Researcher: Which surface of the target does this binder cover? The target is a DUF4926 domain-containing protein from Nocardia, possibly one domain of it, and the binder is a nanobody.
Target sequence: MFHEFDSVRLKRELSADTHHSWPGIPTQHLPRGARGTVVMVYHDGDTTAYEVEFVSEDGATEALLTLTQDDLETD
Starting nanobody: QVQLQESGGGLVQAGGSLRLSCVASGRISSLDFMVWFRQAPGKERKFVAAIRIGRTRYAESVKGRFTISRDNAKNTVHLQMNSLKPEDTAVYYCHSYNFLLRDDYWGKGTQVTVSS

Predicted starting complex, target first:
């Protein structure tokens, strides 16, 4: 279980895949181990999802994805 | 299975307003996005606005003029379009994506025509 502001890593590479991304944010390829920050936790019944922001070296948002615990590991 | 039905399109003069509605039949999870896209003749379908759990995002071309909102009691999403421009002329589609099941649902679209 992750919480807001946790640092997390992707368990696997994600290509441009719109089912993870907020509409209107360009989806970029992210490698396995890419680090992100949990910015929101969503609960709907027994399901928990995480909104995770991935930021480039210059501080711009590279991706804002909706992920589950199966997609993430502790950083 | 979700079905989406848009309404509220029409012909309006530039500077005017329209309010689109999209009614969903079936259950929409709080994890799902509700999205408006639009497609002008001969162009690709483009993102307009999205909402999930009170969070919203807009295309830059509509910020400050369009407002997306959700009425959970009526299972309906609205798009309030103000200060309309001829460039806003398009078929507007309601879209929902089920994050967990990876299922897309699209409405049939509603025409918005903005005259000069």
């Amino acid at each position: 279980m992750f919480h807001e502001f946790d640092s997390v890593r992707l368990k696997r590479e994600l290509s441009a895949d719109t089912h993870h991304s907020w509409p209107g944010i360009p989806t970029q390829h992210l490698p396995r181990g890419a680090r992100g920050t949990v910015v929101m936790v969503y609960h709907d019944g027994d399901t928990t999802a995480y909104e995770v922001e991935f930021v480039s070296e210059d501080g711009a948002t590279e991706a804002l994805l909706t992920l589950t615990q199966d997609d993430l590991e502790t950083d | 299975q979700v079905q989406l039905q848009e309404s509220g399109g029409g012909l309006v003069q530039a500077g005017g307003s329209l309010r689109l509605s999209c009614v969903a039949s079936g259950r929409i999870s709080s994890l799902d996005f509700m999205v408006w896209f639009r497609q002008a003749p001969g162009k690709e379908r483009k993102f307009v606005a999205a909402i999930r759990i009170g969070r919203t995002r807009y295309a830059e071309s509509v910020k400050g003029r369009f407002t997306i909102s959700r009425d959970n009691a009526k299972n309906t999403v609205h798009l309030q379009m103000n200060s309309l421009k001829p460039e806003d002329t398009a078929v507007y589609y309601c879209h929902s994506y089920n994050f967990l099941l990876r299922d897309d649902y699209w409405g049939k679209g509603t025409q918005v025509t903005v005259s000069s």

Modeller: It covers a strand face and the loop beside it. The loop supplies a greasy patch, Trp22 and Pro23, flanked by His19 and His20. The strands supply Tyr42, Thr47 and Thr66, along with two acids, Asp44 and Glu51. In the binder, Phe33, Val35, Phe47 and Ala50 cover Pro23, with Phe33 and Ala50 also reaching Trp22. Arg27 forms a salt bridge with Asp44, and Arg55 forms one with Glu51. CDR3 lies along His19 and Thr66 to Thr68. Numbering is sequential along each chain.

Nobody has made or tested any of these binders: the structures are computed, and so is every effect on binding.

Researcher: The first candidate is L31V/A50P/Y97D, with one edit in each CDR. If you tried it, what outcome for binding would you anticipate?

Modeller: A decline, by prediction, so the baseline stays. In the baseline, Leu31 lies against the target's Tyr42, Asp44 and Thr47, Ala50 against Trp22 and Pro23, and Tyr97 against His19. None of the three replacements is placed with confidence. Proline restricts the backbone, which may disturb CDR2, but the candidate cannot separate the three effects.

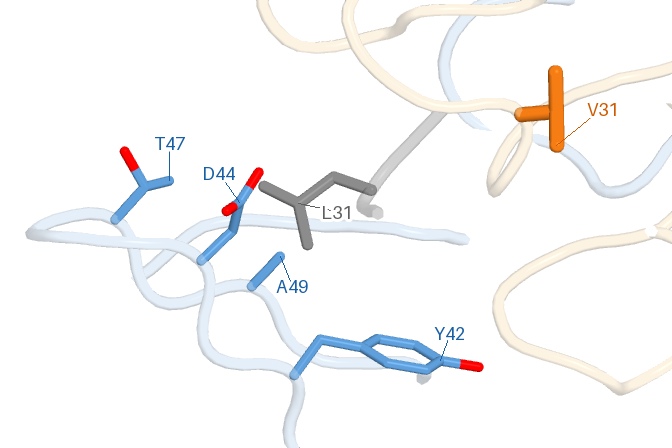
L31V laid onto the earlier design's pose, near target residues Tyr42, Asp44, Thr47 and Ala49; the old side chain is gray, the new one orange and the target blue. Each close-up shows one of several predicted models, with close polar atoms joined by dashes; the text counts only contacts that most of the models share.

Researcher: Next is R27N/L31R/L100R, two edits in CDR1 and one in CDR3. Would the complex be more or less stable?

Modeller: Less stable, the model predicts, and the baseline is kept. Arg27 gives up its salt bridge with the target's Asp44, since asparagine carries no charge. That is a likely part of the loss. Leu31 and Leu100 both touch Thr47 in the baseline, and the arginines replacing them have no reliable position. The blame can't be divided among the three.

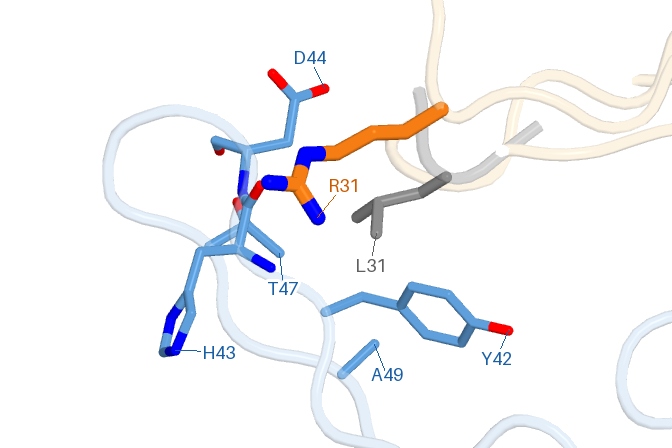
L31R laid onto the earlier design's pose, near target residues Tyr42, His43, Asp44, Thr47 and Ala49.

Researcher: Take F33I/A50I, in CDR1 and CDR2. Does the binder then bind more or less avidly?

Modeller: Less avidly, it seems from the prediction, so neither edit is carried forward. Phe33 and Ala50 both sit against the target's Trp22 and Pro23, and neither isoleucine is modelled confidently there. Losing the aromatic ring of Phe33 may matter beside a tryptophan, though Ala50 changes at the same time.

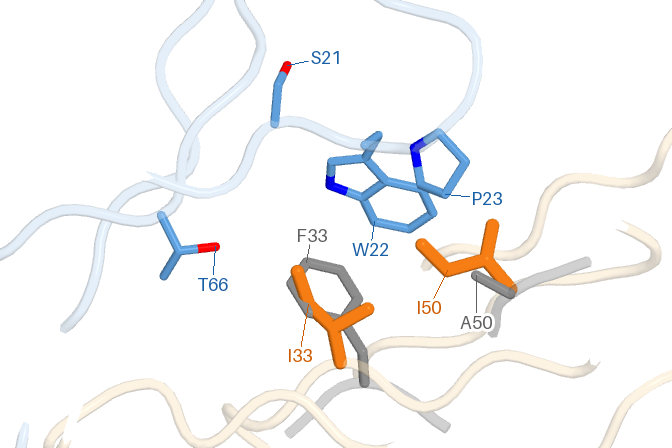
A50I and F33I near target residues Ser21, Trp22, Pro23 and Thr66.

Researcher: And F33S alone: is that variant predicted to be the better binder?

Modeller: No, predicted worse, and the baseline keeps Phe33. This time the effect belongs to position 33 alone. Serine is small and polar, so it probably cannot replace the greasy cover that phenylalanine gives Trp22 and Pro23. Its own pose is uncertain.

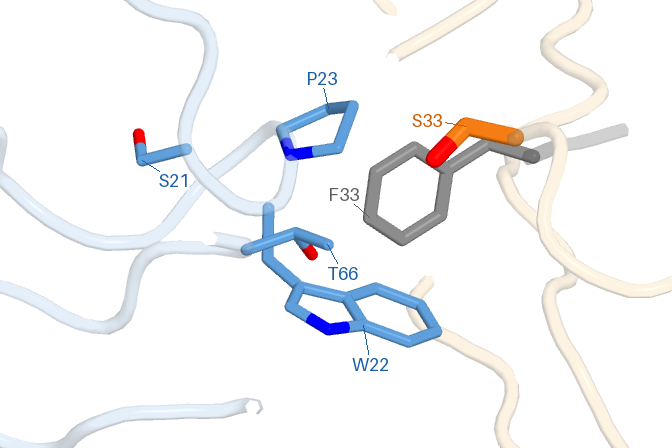
F33S near target residues Ser21, Trp22, Pro23 and Thr66.

Researcher: S29V/L31E/L100F is another mix of CDR1 and CDR3. What outcome would you anticipate?

Modeller: A predicted decline, leaving the baseline as it was. Ser29 hydrogen-bonds to the target's Asp44, which valine's side chain cannot do. Leu31 also touches Asp44, so a glutamate there probably adds repulsion between like charges. Leu100 had rested on Thr47. None of the new side chains has a dependable pose, and their shares remain unknown.

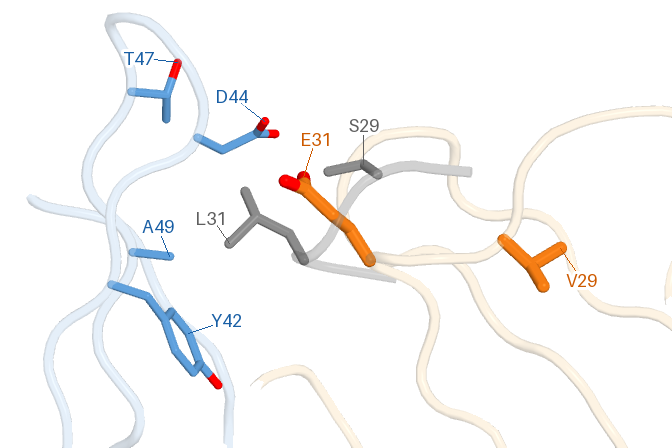
L31E and S29V near target residues Tyr42, Asp44, Thr47 and Ala49.

Researcher: Now a single edit in CDR2, I53E. Would the complex be more or less stable?

Modeller: More stable, by prediction, so Glu53 joins the baseline. Ile53 touches the target's Tyr42, and Glu53 keeps that contact. Elsewhere, the side chain of Ser30 gains a hydrogen bond to the backbone of His43, which may contribute. No charged partner for Glu53 appears, so the contacts explain the gain only in part.

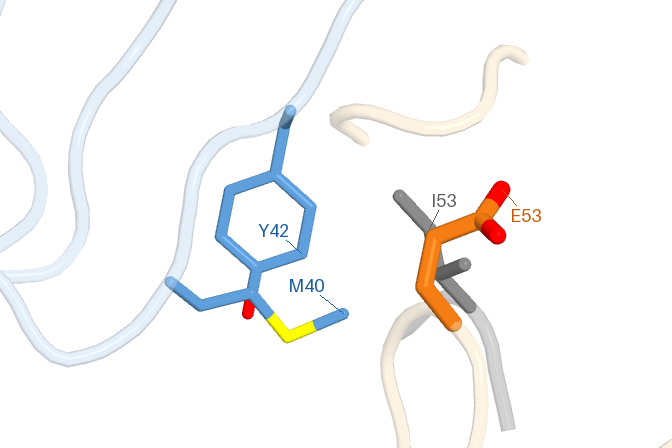
I53E near target residues Met40 and Tyr42.

Researcher: On that baseline, consider S30H/R57P. Does the binder bind more or less avidly?

Modeller: Far less avidly, the prediction suggests, and both edits are dropped. Ser30 had the hydrogen bond to His43's backbone, and Arg57, in CDR2, lay against the target's Trp22 and Ile25. Neither replacement is placed confidently. Proline lacks arginine's long side chain, a plausible reason for lost cover, but the two edits are not separated.

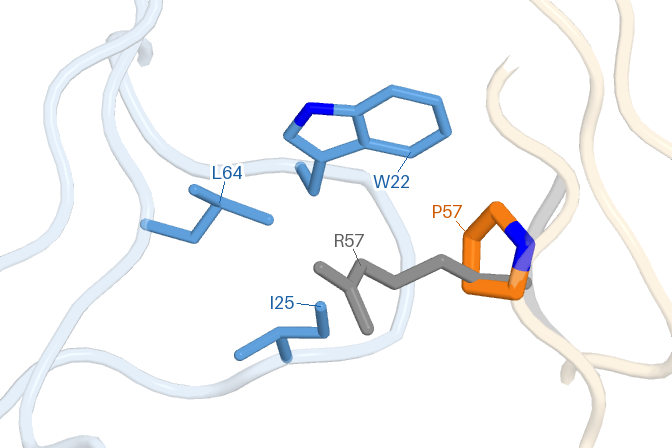
R57P laid onto the earlier design's pose, near target residues Trp22, Ile25 and Leu64.

Researcher: D32S/F99V pairs CDR1 with CDR3. Is it predicted to be the better binder?

Modeller: Yes, predicted better, and both edits enter the baseline. Residue 32 has no steady target contact before or after. Phe99 covers Thr66 and Thr68, whereas Val99 covers His19, His20 and Thr66. Leu100 picks up Thr68, while Tyr97 loses its packing against His19. The smaller valine may let the loop settle differently, but this candidate doesn't show which edit helps.

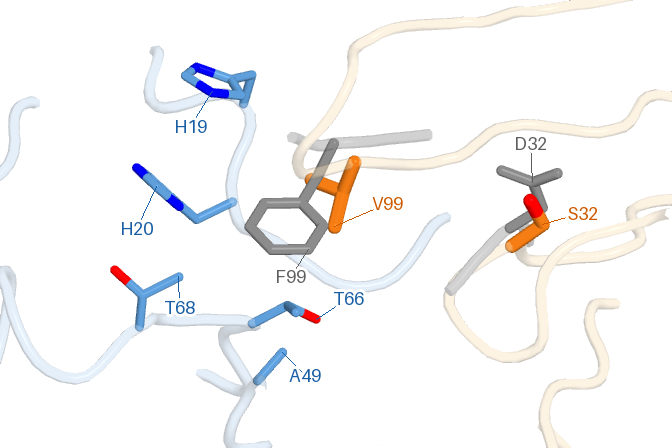
F99V and D32S near target residues His19, His20, Ala49, Thr66 and Thr68.

Researcher: Then V99F, putting phenylalanine back while Ser32 stays. What outcome for binding would you anticipate?

Modeller: A decline, as predicted, so Val99 remains. Phe99 touches the target's Ala49, Thr66 and Thr68, and its backbone hydrogen-bonds to His19. It gives up valine's packing on both histidines, and Leu100 loses Thr68. With nothing else edited, this favors valine over the bulkier phenylalanine here.

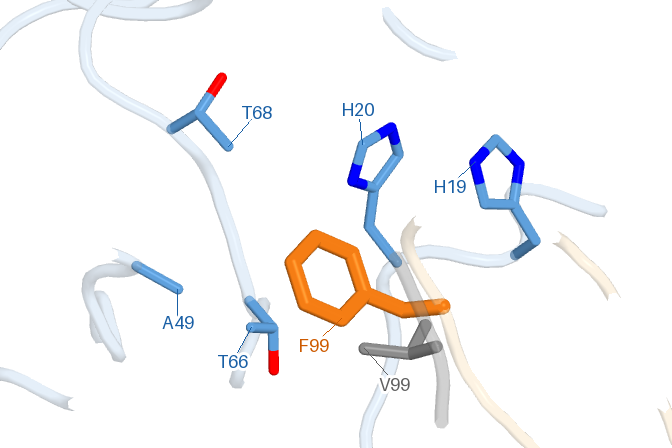
V99F near target residues His19, His20, Ala49, Thr66 and Thr68.

Researcher: Two CDR2 edits come next, E53R/R57Y. Would the complex be more or less stable?

Modeller: Much less stable, the model predicts, so the baseline is unchanged. Arg53 still touches the target's Tyr42. Tyr57 keeps arginine's contacts with Trp22 and Ile25 and even adds Gly24. The contacts therefore don't account for the large drop, and the candidate doesn't say which edit causes it.

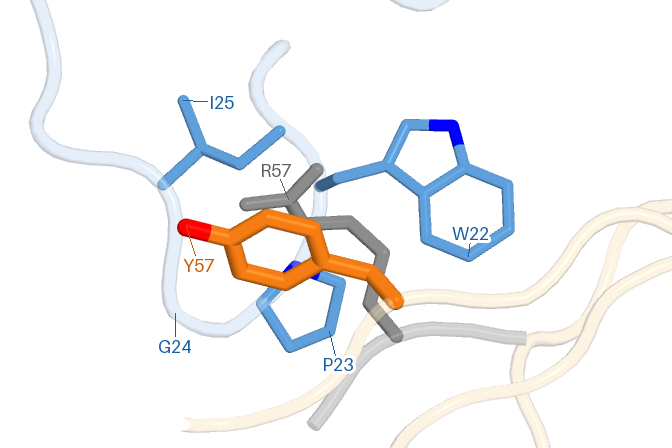
R57Y near target residues Trp22, Pro23, Gly24 and Ile25.

Researcher: What about S29D in CDR1: does the binder bind more or less avidly?

Modeller: Apparently neither; predicted binding looks about the same, and the baseline keeps Ser29. The serine's hydrogen bond to the target's Asp44 goes, and Asp29 sits against that same acid. Two negative charges so close would be expected to repel, yet no clear penalty appears, and the contacts don't say why.

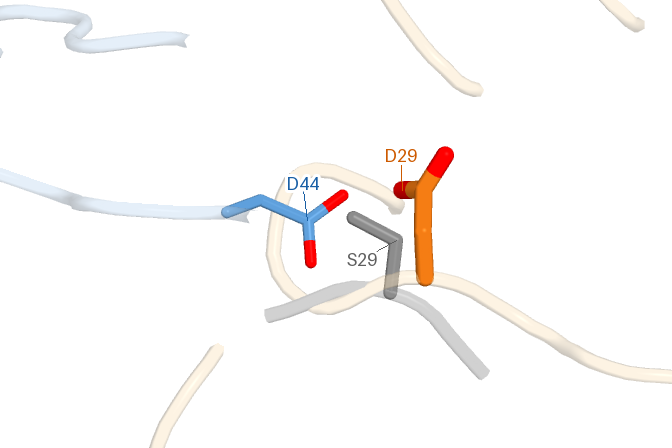
S29D near target residue Asp44.

Researcher: R57W tests position 57 by itself. Is it predicted to be the better binder here?

Modeller: No, predicted far worse, and Arg57 stays in the baseline. Arginine rests on the target's Trp22 and Ile25, while the tryptophan has no trustworthy pose. Its bulky, rigid ring system probably fits poorly at this spot. Here the large loss belongs to one edit.

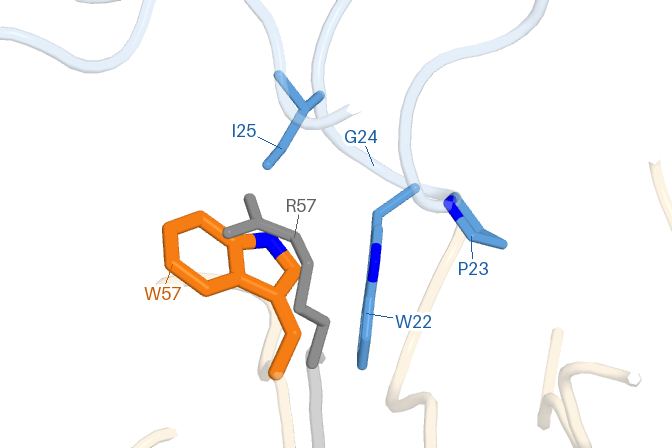
R57W near target residues Trp22, Pro23, Gly24 and Ile25.

Researcher: F33L/T56S touches CDR1 and CDR2. What outcome would you anticipate?

Modeller: A steep decline, by prediction, with the baseline retained. Leu33 still covers the target's Trp22 and Pro23, and residue 56 only grazes Trp22 either way. Val99 loses His20. Leucine is greasy but not aromatic, which may matter beside Trp22. The listed changes look small for so large a drop, and T56S could share in it.

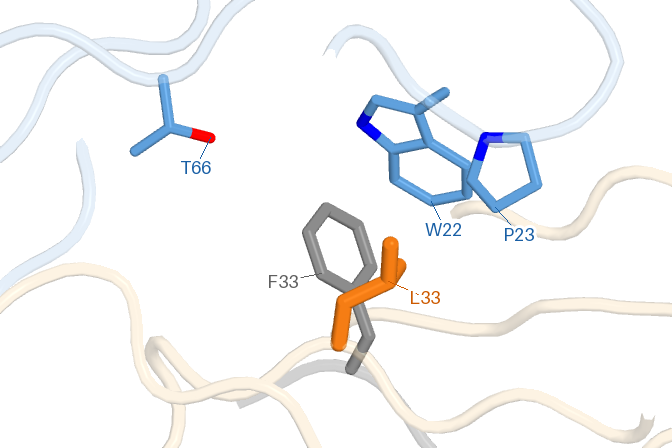
F33L near target residues Trp22, Pro23 and Thr66.

Researcher: With S30L/E53S/R102M, one edit falls in each CDR. More or less stable?

Modeller: Less stable, it is predicted, so none is kept. Leu30 cannot make serine's side-chain hydrogen bond to His43's backbone and has only slight contact with His43 and Asp44. That lost bond is a plausible cause. Ser53 still touches the target's Tyr42, and Met102 still covers His19, so their effects stay hidden.

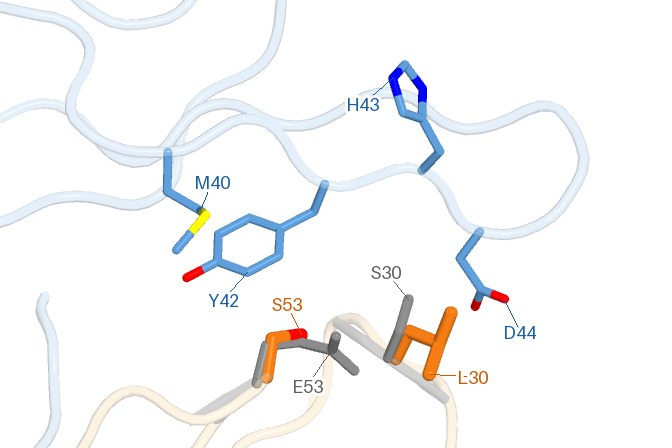
S30L and E53S near target residues Met40, Tyr42, His43 and Asp44.

Researcher: Back to position 57 with R57N alone. Does the binder bind more or less avidly?

Modeller: More avidly, it seems from the prediction, and Asn57 enters the baseline. The shorter side chain still rests on the target's Trp22 and Ile25, and it adds a hydrogen bond to the backbone of Pro23. A compact polar group probably suits this spot, and the gain belongs to this edit alone.

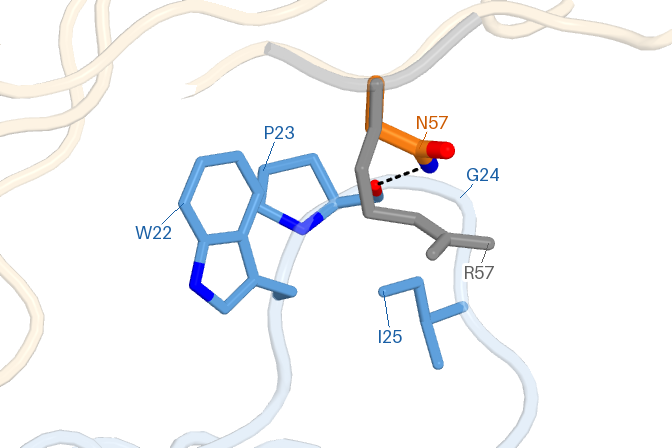
R57N near target residues Trp22, Pro23, Gly24 and Ile25.

Researcher: Consider R27T/S30T/R55T, with threonine at all three positions. Is this the better binder?

Modeller: No, predicted far worse, so the baseline stands. Thr30 keeps the hydrogen bond to His43's backbone and adds one to Asp44. But Arg27 loses its salt bridge with Asp44, and Arg55 loses its own with Glu51 along with its contact on Met40. Removing two positive charges that face target acids is the likely problem, though their shares are not separated.

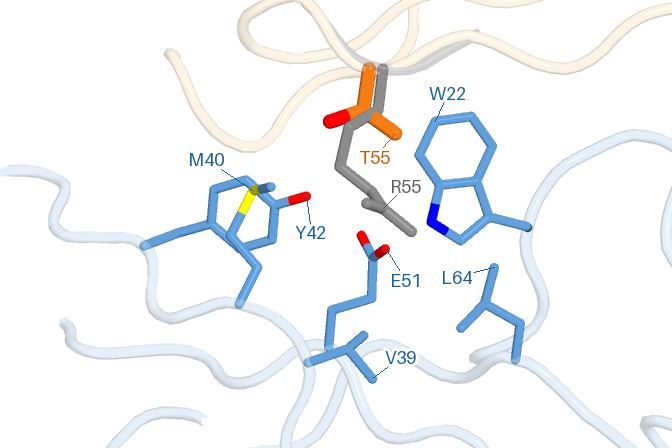
R55T near target residues Trp22, Val39, Met40, Tyr42, Glu51 and Leu64.

Researcher: R52K/L100I looks conservative on paper. What outcome for binding would you anticipate?

Modeller: A large decline, by prediction, and both edits are left out. Lys52 keeps the salt bridge with the target's Glu51, the hydrogen bond to Thr66 and the packing on Trp22 and Tyr42. It loses arginine's hydrogen bond to Tyr42, and neighboring Arg55 loses Glu51. Ile100 still covers Thr68. Positive charge alone may not be enough at position 52, although L100I is a possible contributor.

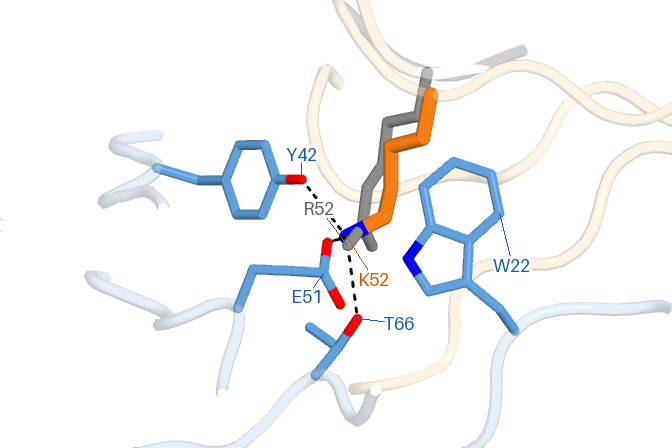
R52K near target residues Trp22, Tyr42, Glu51 and Thr66.

Researcher: And R52L, by itself in CDR2: would the complex be more or less stable?

Modeller: Far less stable, the model predicts, so Arg52 stays. Leucine still covers the target's Trp22 and Tyr42, but it cannot form the salt bridge with Glu51 or the hydrogen bonds to Tyr42 and Thr66. That probably drives the loss. In CDR1, Arg27 and Ser30 also lose their polar contacts with Asp44 and His43.

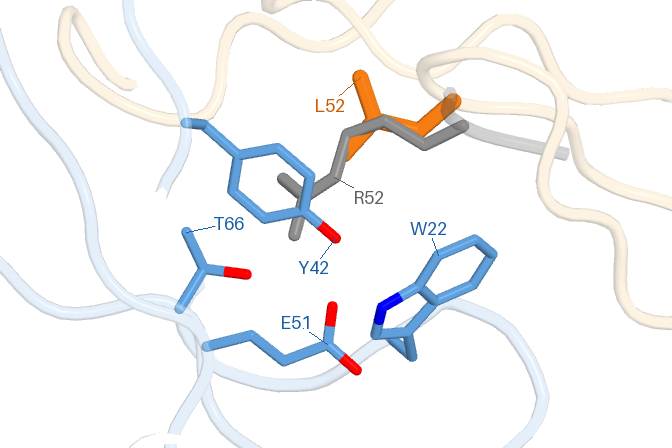
R52L near target residues Trp22, Tyr42, Glu51 and Thr66.

Researcher: S30I/Y97I/V99P joins CDR1 to CDR3. Does the binder bind more or less avidly?

Modeller: More avidly, it seems from the prediction, and all three edits are carried forward. Ser30 and Tyr97 give up hydrogen bonds to the backbones of His43 and His19. Ile30 now rests on Asp44, Ile97 has no steady contact, and Pro99 keeps His20 and Thr66 but not His19. Leu100 gains Thr66 and Leu67. That extra greasy contact may help, but no single edit can claim the gain.

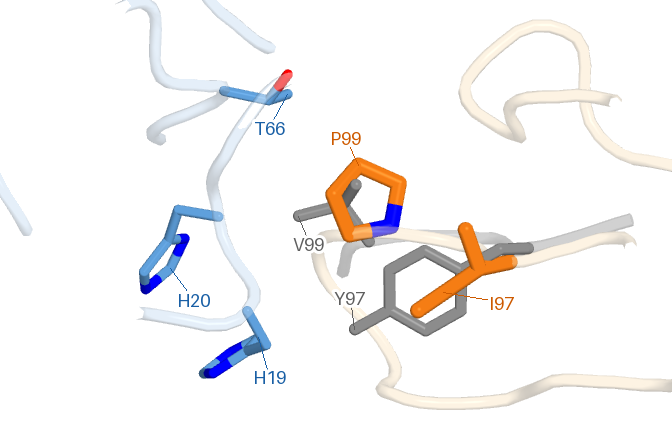
V99P and Y97I near target residues His19, His20 and Thr66.

Researcher: Which design is best overall, then?

Modeller: The baseline as it now stands, carrying S30I, D32S, I53E, R57N, Y97I and F99P relative to the start. It is predicted to bind far better than the starting nanobody, and its modelled interface is confident.
Final design: QVQLQESGGGLVQAGGSLRLSCVASGRISILSFMVWFRQAPGKERKFVAAIREGRTNYAESVKGRFTISRDNAKNTVHLQMNSLKPEDTAVYYCHSINPLLRDDYWGKGTQVTVSS

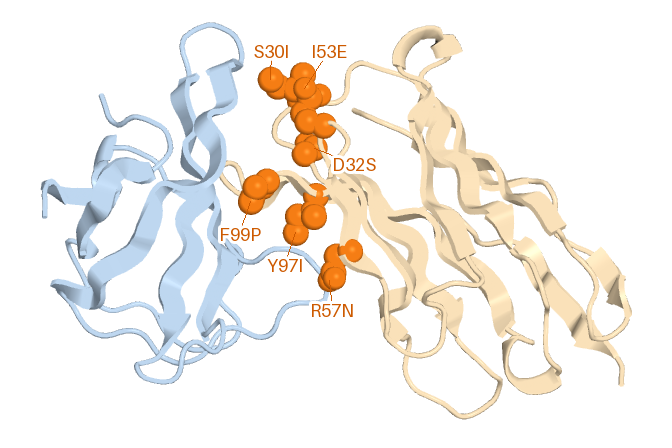
The whole final complex, with the target pale blue, the binder pale orange and the side chains that differ from the start as orange spheres.

Researcher: What does this target want from a binder?

Modeller: The predictions favor an aromatic side chain at position 33, over Trp22 and Pro23. Serine alone is worse there, and isoleucine and leucine lose in combinations. They also favor arginine at 52, facing Glu51, Tyr42 and Thr66: leucine alone is far worse, and lysine fails alongside L100I. Keeping Arg27 opposite Asp44 and Arg55 opposite Glu51 looks wise, though both were only edited in company.

At 57, a compact polar asparagine is favored and tryptophan is best avoided; tyrosine and proline also sit in poor combinations. At 53, glutamate beats isoleucine, while arginine and serine remain unresolved. At 99, valine beats phenylalanine, and proline appears in the best design without being isolated. Leu31 and Leu100 are sensible greasy contacts to keep, since every candidate changing either is predicted worse, always with other edits present.

Position 30 calls for caution: isoleucine sits in a winning combination and leucine in a losing one, so greasiness alone doesn't decide it. Position 29 tolerates aspartate. The broad lesson is to cover the Trp22 and Pro23 patch, answer the target's acids with arginine, and remember that keeping a contact doesn't guarantee keeping predicted affinity.